Nanobody variants against a bacterial UPF0033 domain-containing protein

The target is a bacterial UPF0033 domain-containing protein: MDFEIDRTLDARGLSCPMPAVKTALAFEEMGIGEVIEVLTDDPVSKKDLPVWAEATGNKLLGIKEEEKTIKIYLRKA

The starting nanobody, numbered sequentially rather than by an antibody scheme: DVQLVESGGGLVQPGGSLRLSCAASGFTFSGYPMGWFRQAPGKEREFIGAISWSGRITYYAVSEKGRFTISRDNSKNTLYLQMNSLRPEDTAVYYCAALSVFDSPSGERLFEYWGQGTLVTVSS

The two are predicted to dock like this:
Amino acid sequence: MDFEIDRTLDARGLSCPMPAVKTALAFEEMGIGEVIEVLTDDPVSKKDLPVWAEATGNKLLGIKEEEKTIKIYLRKA
Amino acid sequence: DVQLVESGGGLVQPGGSLRLSCAASGFTFSGYPMGWFRQAPGKEREFIGAISWSGRITYYAVSEKGRFTISRDNSKNTLYLQMNSLRPEDTAVYYCAALSVFDSPSGERLFEYWGQGTLVTVSS
Repeated sequence: MDFEIDRTLDARGLSCPMPAVKTALAFEEMGIGEVIEVLTDDPVSKKDLPVWAEATGNKLLGIKEEEKTIKIYLRKA
Repeated sequence: DVQLVESGGGLVQPGGSLRLSCAASGFTFSGYPMGWFRQAPGKEREFIGAISWSGRITYYAVSEKGRFTISRDNSKNTLYLQMNSLRPEDTAVYYCAALSVFDSPSGERLFEYWGQGTLVTVSS
């Protein structure tokens, strides 16, 4: 994974659907082409966020898991 | 300091409509995404939907199936919830909340400020 991260969004401690809600609302503040790192401890988000990104015309760049934290990387298109 | 005050609740017959308002003060309303929640007696608080600070992006819980519309008027510091085709199952206390997008505490709340709620009763 070789990209610059423009924003980090902390959604840990939130359960479905709140990580996706927080991410969707954060996208309004982002510019096209920017990358957001979403931090979550909700395993459902590994499915929900990629599905949301595809449905809204955005791009999943990757997912990393470190200890109990899931890091999801999305690009605004 | 910060206040969110819901209003517009009351008794309504099934199939009816109701518009709730949330008046905000003590913070820069136009800088905050907002949300609506409800809590029925004996149940956990339920997310209804959220709206971005500009009003351009909305996100609704799947369970509402298009019966509810969230809007805002930043010039009046007011958030709205239009509820249509109301059912007895919609009976609850309705809360508005201001969302913290980038400053949320680790592992805690998505919503920084909460209103005290307005009661909606749907009954014949």

All structures and binding effects described here are computed predictions, not measurements.

The first variant changes S to E at position 100, in the binder's CDR3 loop. Relative to the starting design, it is predicted to leave complex formation about the same. Neither version settles into a reliable position on the target, so there are no contacts to interpret. The start remains the best design so far.

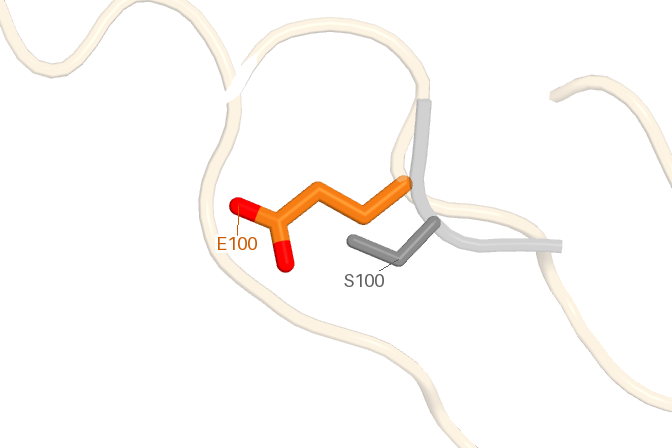
S to E at binder position 100, with the old side chain gray and the new one orange; target residues, blue in these close-ups, are too distant to appear here. Each close-up shows one of several predicted models, with close polar atoms joined by dashes; the text counts only contacts that most of the models share.

Next come I to R at position 57, in CDR2, and D to T at position 103, in CDR3. This pair is predicted to far outperform the best design so far. The binder now has a defined placement: R57 lies against the target's helical E28 and forms a salt bridge with it, while T103 rests on the target's strand residue T8, their backbones sharing a hydrogen bond. Either edit could be responsible, and both are carried forward.

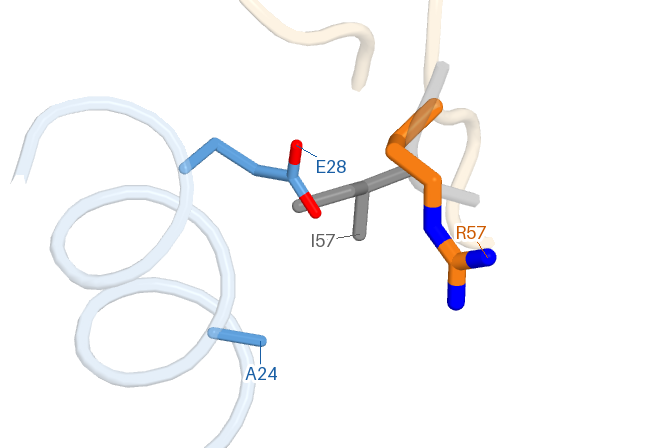
I to R at binder position 57, with target A24 and E28.

Two CDR3 edits follow, S to N at position 100 and E to R at position 112. The prediction flags a large affinity loss. Previously, the target's K22 took a hydrogen bond from the binder's S100 backbone and a salt bridge from E112; now the binder cannot be placed reliably. Putting a positive arginine opposite that lysine is the likeliest cause, though the edits are not separated.

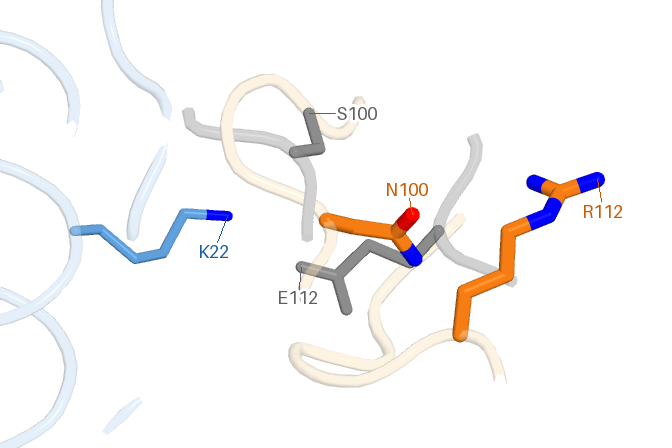
S to N at binder position 100 and E to R at position 112, with target K22.

Take S to M at position 52, in CDR2, with R to Q at position 109, in CDR3. Think of this as a large downgrade to predicted binding. S52 only grazes the target's L25 and E28, while R109 forms a salt bridge with target D10, close to the like-charged R12. With the edits, no dependable complex emerges. Methionine may be too bulky, or the salt bridge may be missed.

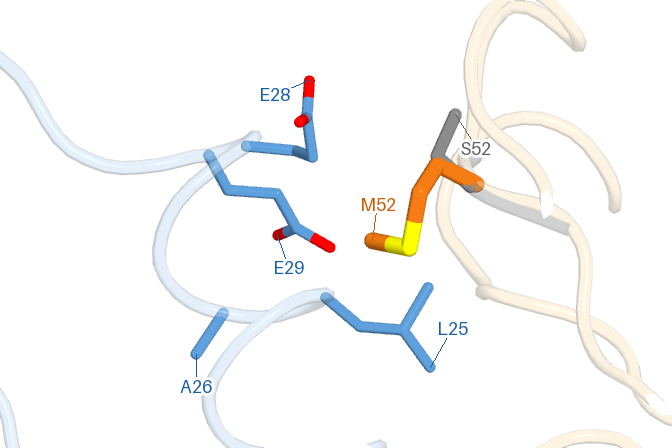
S to M at binder position 52, overlaid on the earlier design's pose, with target L25, A26, E28 and E29.

Another variant changes R to Y at position 56, in CDR2. It probably leaves the binder holding the target less tightly, according to the prediction. Neither residue makes a lasting contact with the target, so the contacts do not explain the result. R56 stays.

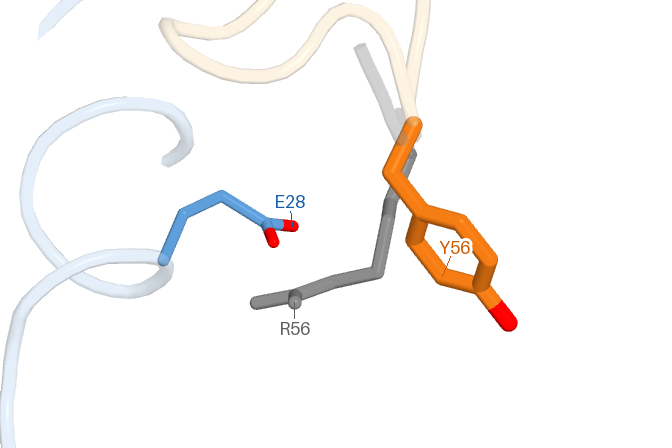
R to Y at binder position 56, with target E28.

Now S to K at position 100 is paired with R to N at position 109. Essentially no effect on affinity is expected. K100 keeps the hydrogen bond to target K22, which uses the binder's backbone rather than its side chain. N109 gives up both the attraction to target D10 and the repulsion from target R12, which may cancel, and binder W53 gains packing against target L25. In hindsight, this makes methionine 52 the likelier source of the earlier loss. Neither edit is kept.

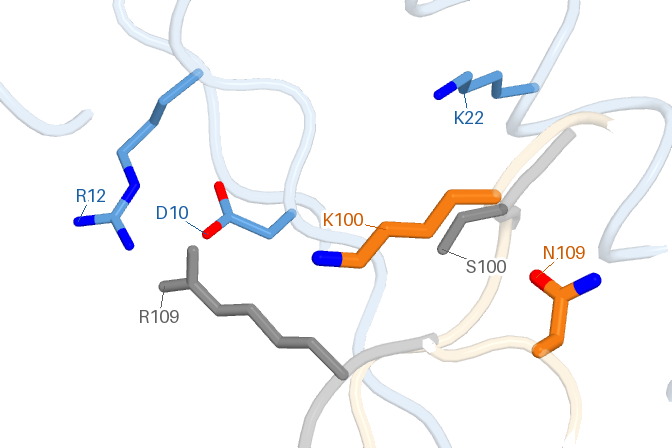
S to K at binder position 100 and R to N at position 109, with target D10, R12 and K22.

The next variant combines S to H at position 52 with T to L at position 103. Relative to the best design so far, it seems to disfavor formation of the modelled complex. Yet H52 packs against target E28, L103 keeps the contacts with target T8 while reaching D10, and binder R56 gains a salt bridge to E28. These additions do not account for the loss; either larger side chain might fit poorly.

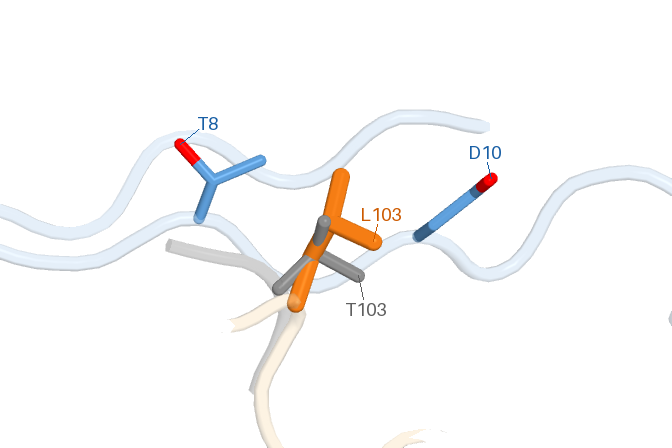
T to L at binder position 103, with target T8 and D10.

Consider E to D at position 112. Its predicted standing is above the best design so far, and it is carried forward. The salt bridge to target K22 survives on a side chain one carbon shorter. Elsewhere, binder R109 gains a hydrogen bond to the backbone of target R12, and binder V101 loses its packing against target L25. The shorter acid may hold the lysine with less flexibility or let CDR3 settle more favorably.

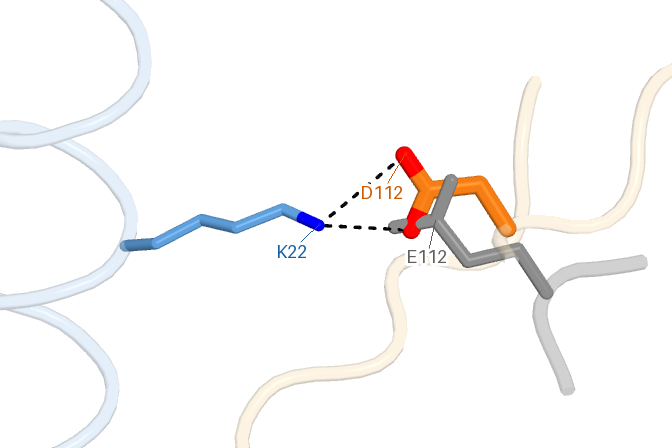
E to D at binder position 112, with target K22.

Y to M at position 59, in CDR2, comes with L to R at position 99, in CDR3. The flag here is a large predicted loss of affinity. Y59 had covered the target's A24 and L25 and hydrogen-bonded to E28, while L99 just brushed L25; the variant has no trustworthy placement. Removing the aromatic ring or bringing a charge near this nonpolar patch could each be the cause.

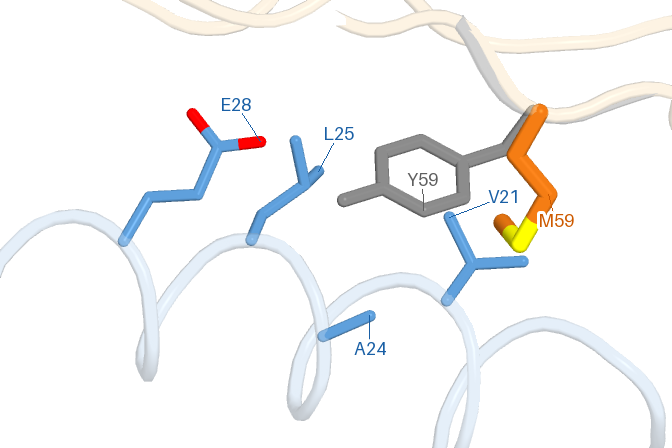
Y to M at binder position 59, overlaid on the earlier design's pose, with target V21, A24, L25 and E28.

Next is V to F at position 101, in CDR3. Think of it as a major downgrade to modelled binding. Valine sits against the target's small A26, whereas phenylalanine also reaches L9, K22, L25 and E29. The binder's neighboring F102 loses contact with target E29, and R109 forms a salt bridge with target D10 near the positive R12. The ring probably crowds the site, so touching more residues need not mean fitting better.

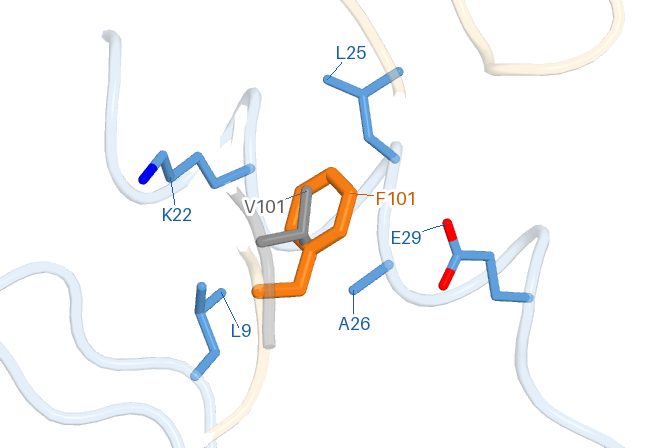
V to F at binder position 101, with target L9, K22, L25, A26 and E29.

The following edit is V to M at position 101. The binder is expected to hold the target less tightly. Methionine keeps the contact with target A26 and adds K22 and L25. It too may be oversized, although a flexible chain can adapt more easily than a rigid ring, which would explain the milder penalty.

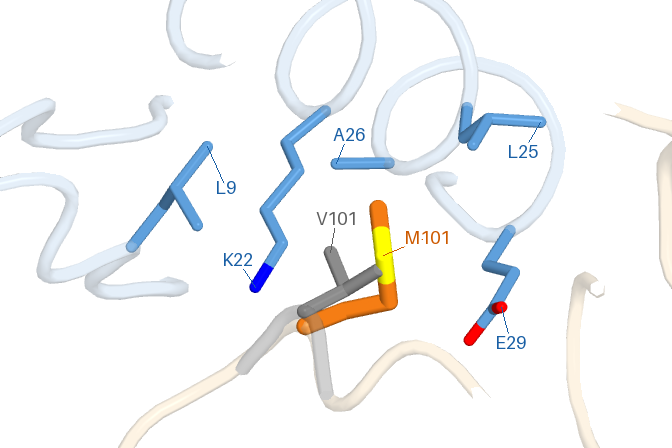
V to M at binder position 101, with target L9, K22, L25, A26 and E29.

Back in CDR2, a variant changes W to S at position 53. The computed effect on affinity is beneficial, and the edit is carried forward. Tryptophan leans on the target's E29, whereas serine hydrogen-bonds to it. Binder V101 also gains packing against target K22, and F102 against target M30. A small hydroxyl plausibly suits the carboxylate better than a large ring, and may leave CDR3 room to settle.

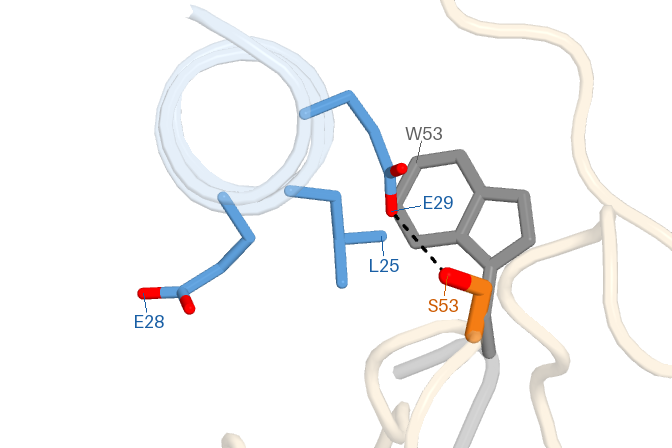
W to S at binder position 53, with target L25, E28 and E29.

Y to S at position 32, in CDR1, is combined with S to T at position 104, in CDR3. Relative to the best design so far, predicted complex formation seems unaffected. Neither position touches the target consistently, before or after. A hydrogen bond appears between binder Y59 and target E28 without evident benefit, and the edits are not kept.

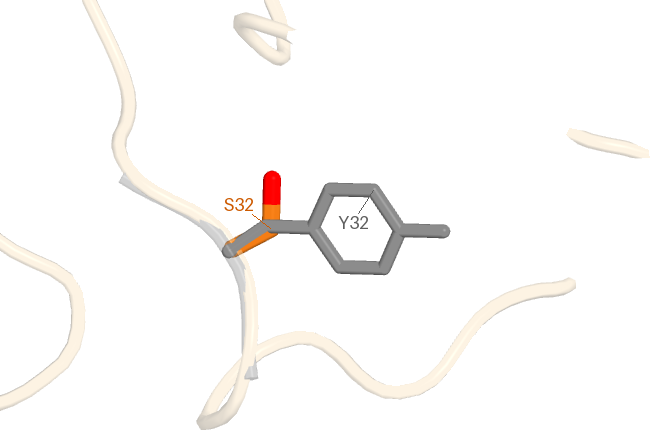
Y to S at binder position 32, with no target residue near enough to draw.

Now take S to K at position 52 alone. It is predicted to fall far below the best design so far. Lysine keeps serine's packing against target E28 and adds a salt bridge, but binder R57 loses its own packing there. The long side chain probably crowds a spot that R57 already serves, while placing two positive charges close together.

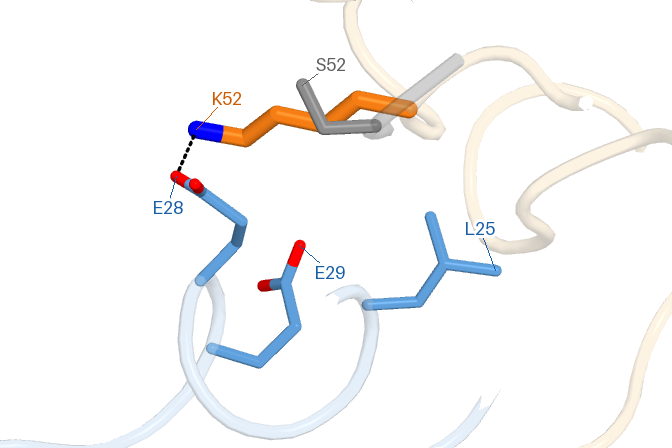
S to K at binder position 52, with target L25, E28 and E29.

The next edit is R to K at position 57. The prediction flags it as likely neutral for affinity. Lysine still lies against target E28 but lacks arginine's salt bridge, suggesting that the bridge is dispensable when a long, positive side chain remains alongside. R57 is retained.

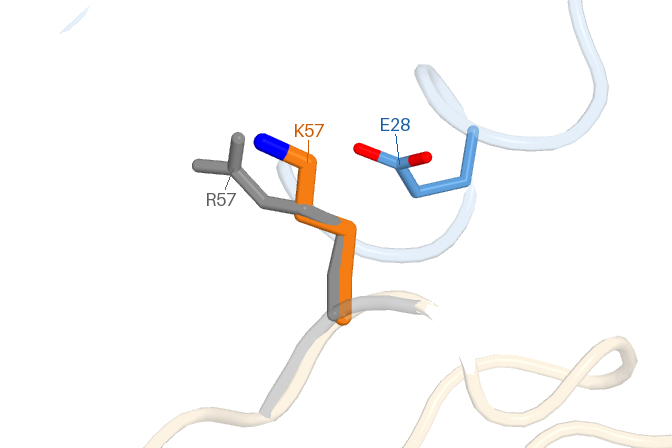
R to K at binder position 57, with target E28.

Another variant pairs S to R at position 52 with S to G at position 100. Think of it as a steep downgrade to expected binding. R52 engages target E28 through packing, a salt bridge and a hydrogen bond to its backbone, and binder Y59 also bonds to E28. G100 keeps the backbone bond to target K22. However, binder R57, V101 and T103 lose their packing against target E28, K22 and T8, respectively. Crowding at 52 fits the other variants there, though glycine may also loosen CDR3.

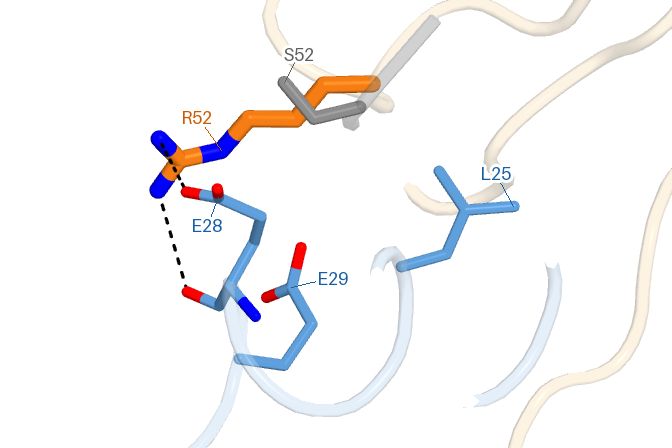
S to R at binder position 52, with target L25, E28 and E29.

Then comes V to G at position 101. It probably weakens the binder's hold, as modelled. Valine's packing against target K22 and A26 gives way to a faint touch on L9. New hydrogen bonds from binder Y59, S100 and S104 apparently cannot compensate, and S52, S53 and T103 each lose an interaction. Since larger residues also fare worse, valine seems well matched to the space.

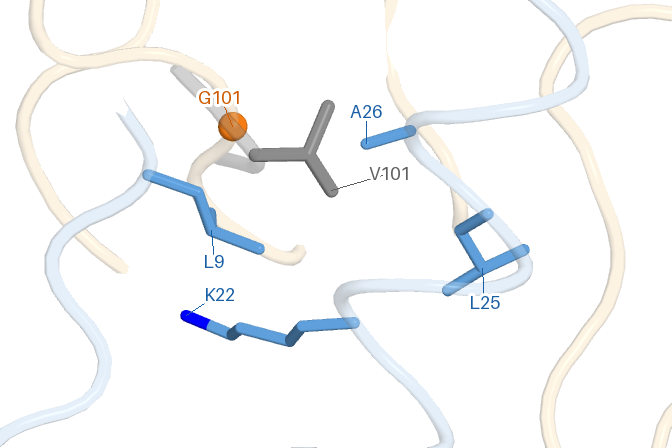
V to G at binder position 101, with target L9, K22, L25 and A26.

Consider Y to F at position 59. No appreciable effect on affinity is expected. Both rings cover the target's A24 and L25, so the ring appears to matter more than the hydroxyl, whose bond to target E28 comes and goes among variants. Y59 stays.

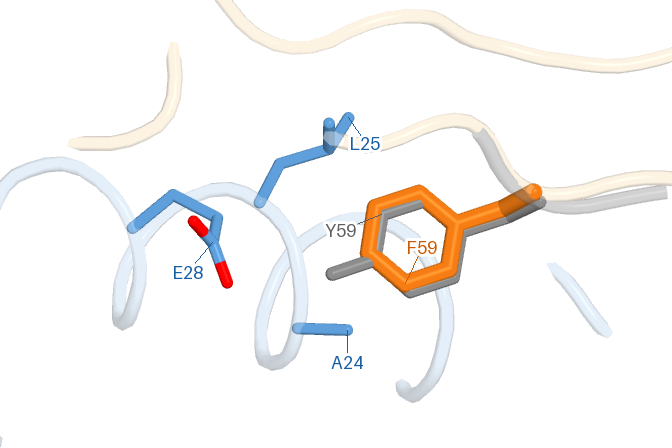
Y to F at binder position 59, with target A24, L25 and E28.

The best design overall carries W to S at position 53, I to R at position 57, D to T at position 103 and E to D at position 112. It is predicted to bind far better than the start, with a confidently modelled interface.

Its sequence: DVQLVESGGGLVQPGGSLRLSCAASGFTFSGYPMGWFRQAPGKEREFIGAISSSGRRTYYAVSEKGRFTISRDNSKNTLYLQMNSLRPEDTAVYYCAALSVFTSPSGERLFDYWGQGTLVTVSS

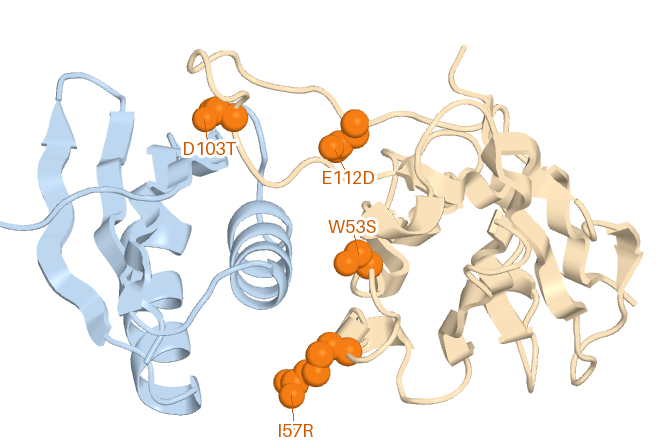
The whole final complex, with the target pale blue, the binder pale orange and the side chains that differ from the start as orange spheres.

The predictions favor a binder that covers the target's helical face with well-fitted nonpolar side chains. Framework F37 and F47 meet target M18, with F47 also reaching P17 and V21. Binder P33, A50 and an aromatic ring at 59 gather around target L25. In CDR3, valine at 101 fits against target K22 and A26, while F102 spans target R7, A26, E29, M30 and I36.

Around that core, they favor an acid at binder position 112, preferably aspartate, facing target K22; arginine or lysine at 57 beside target E28; and serine at 53 bonding to target E29. Binder positions 100 and 103 supply backbone hydrogen bonds to target K22 and T8, while R109 appears replaceable. R56 is worth keeping despite its lack of a lasting contact. The predictions argue against enlarging S52 and against making V101 bulkier or reducing it to glycine. Less certainly, because the evidence comes from paired edits, they argue against arginine at 99 or 112 and against losing the ring at 59.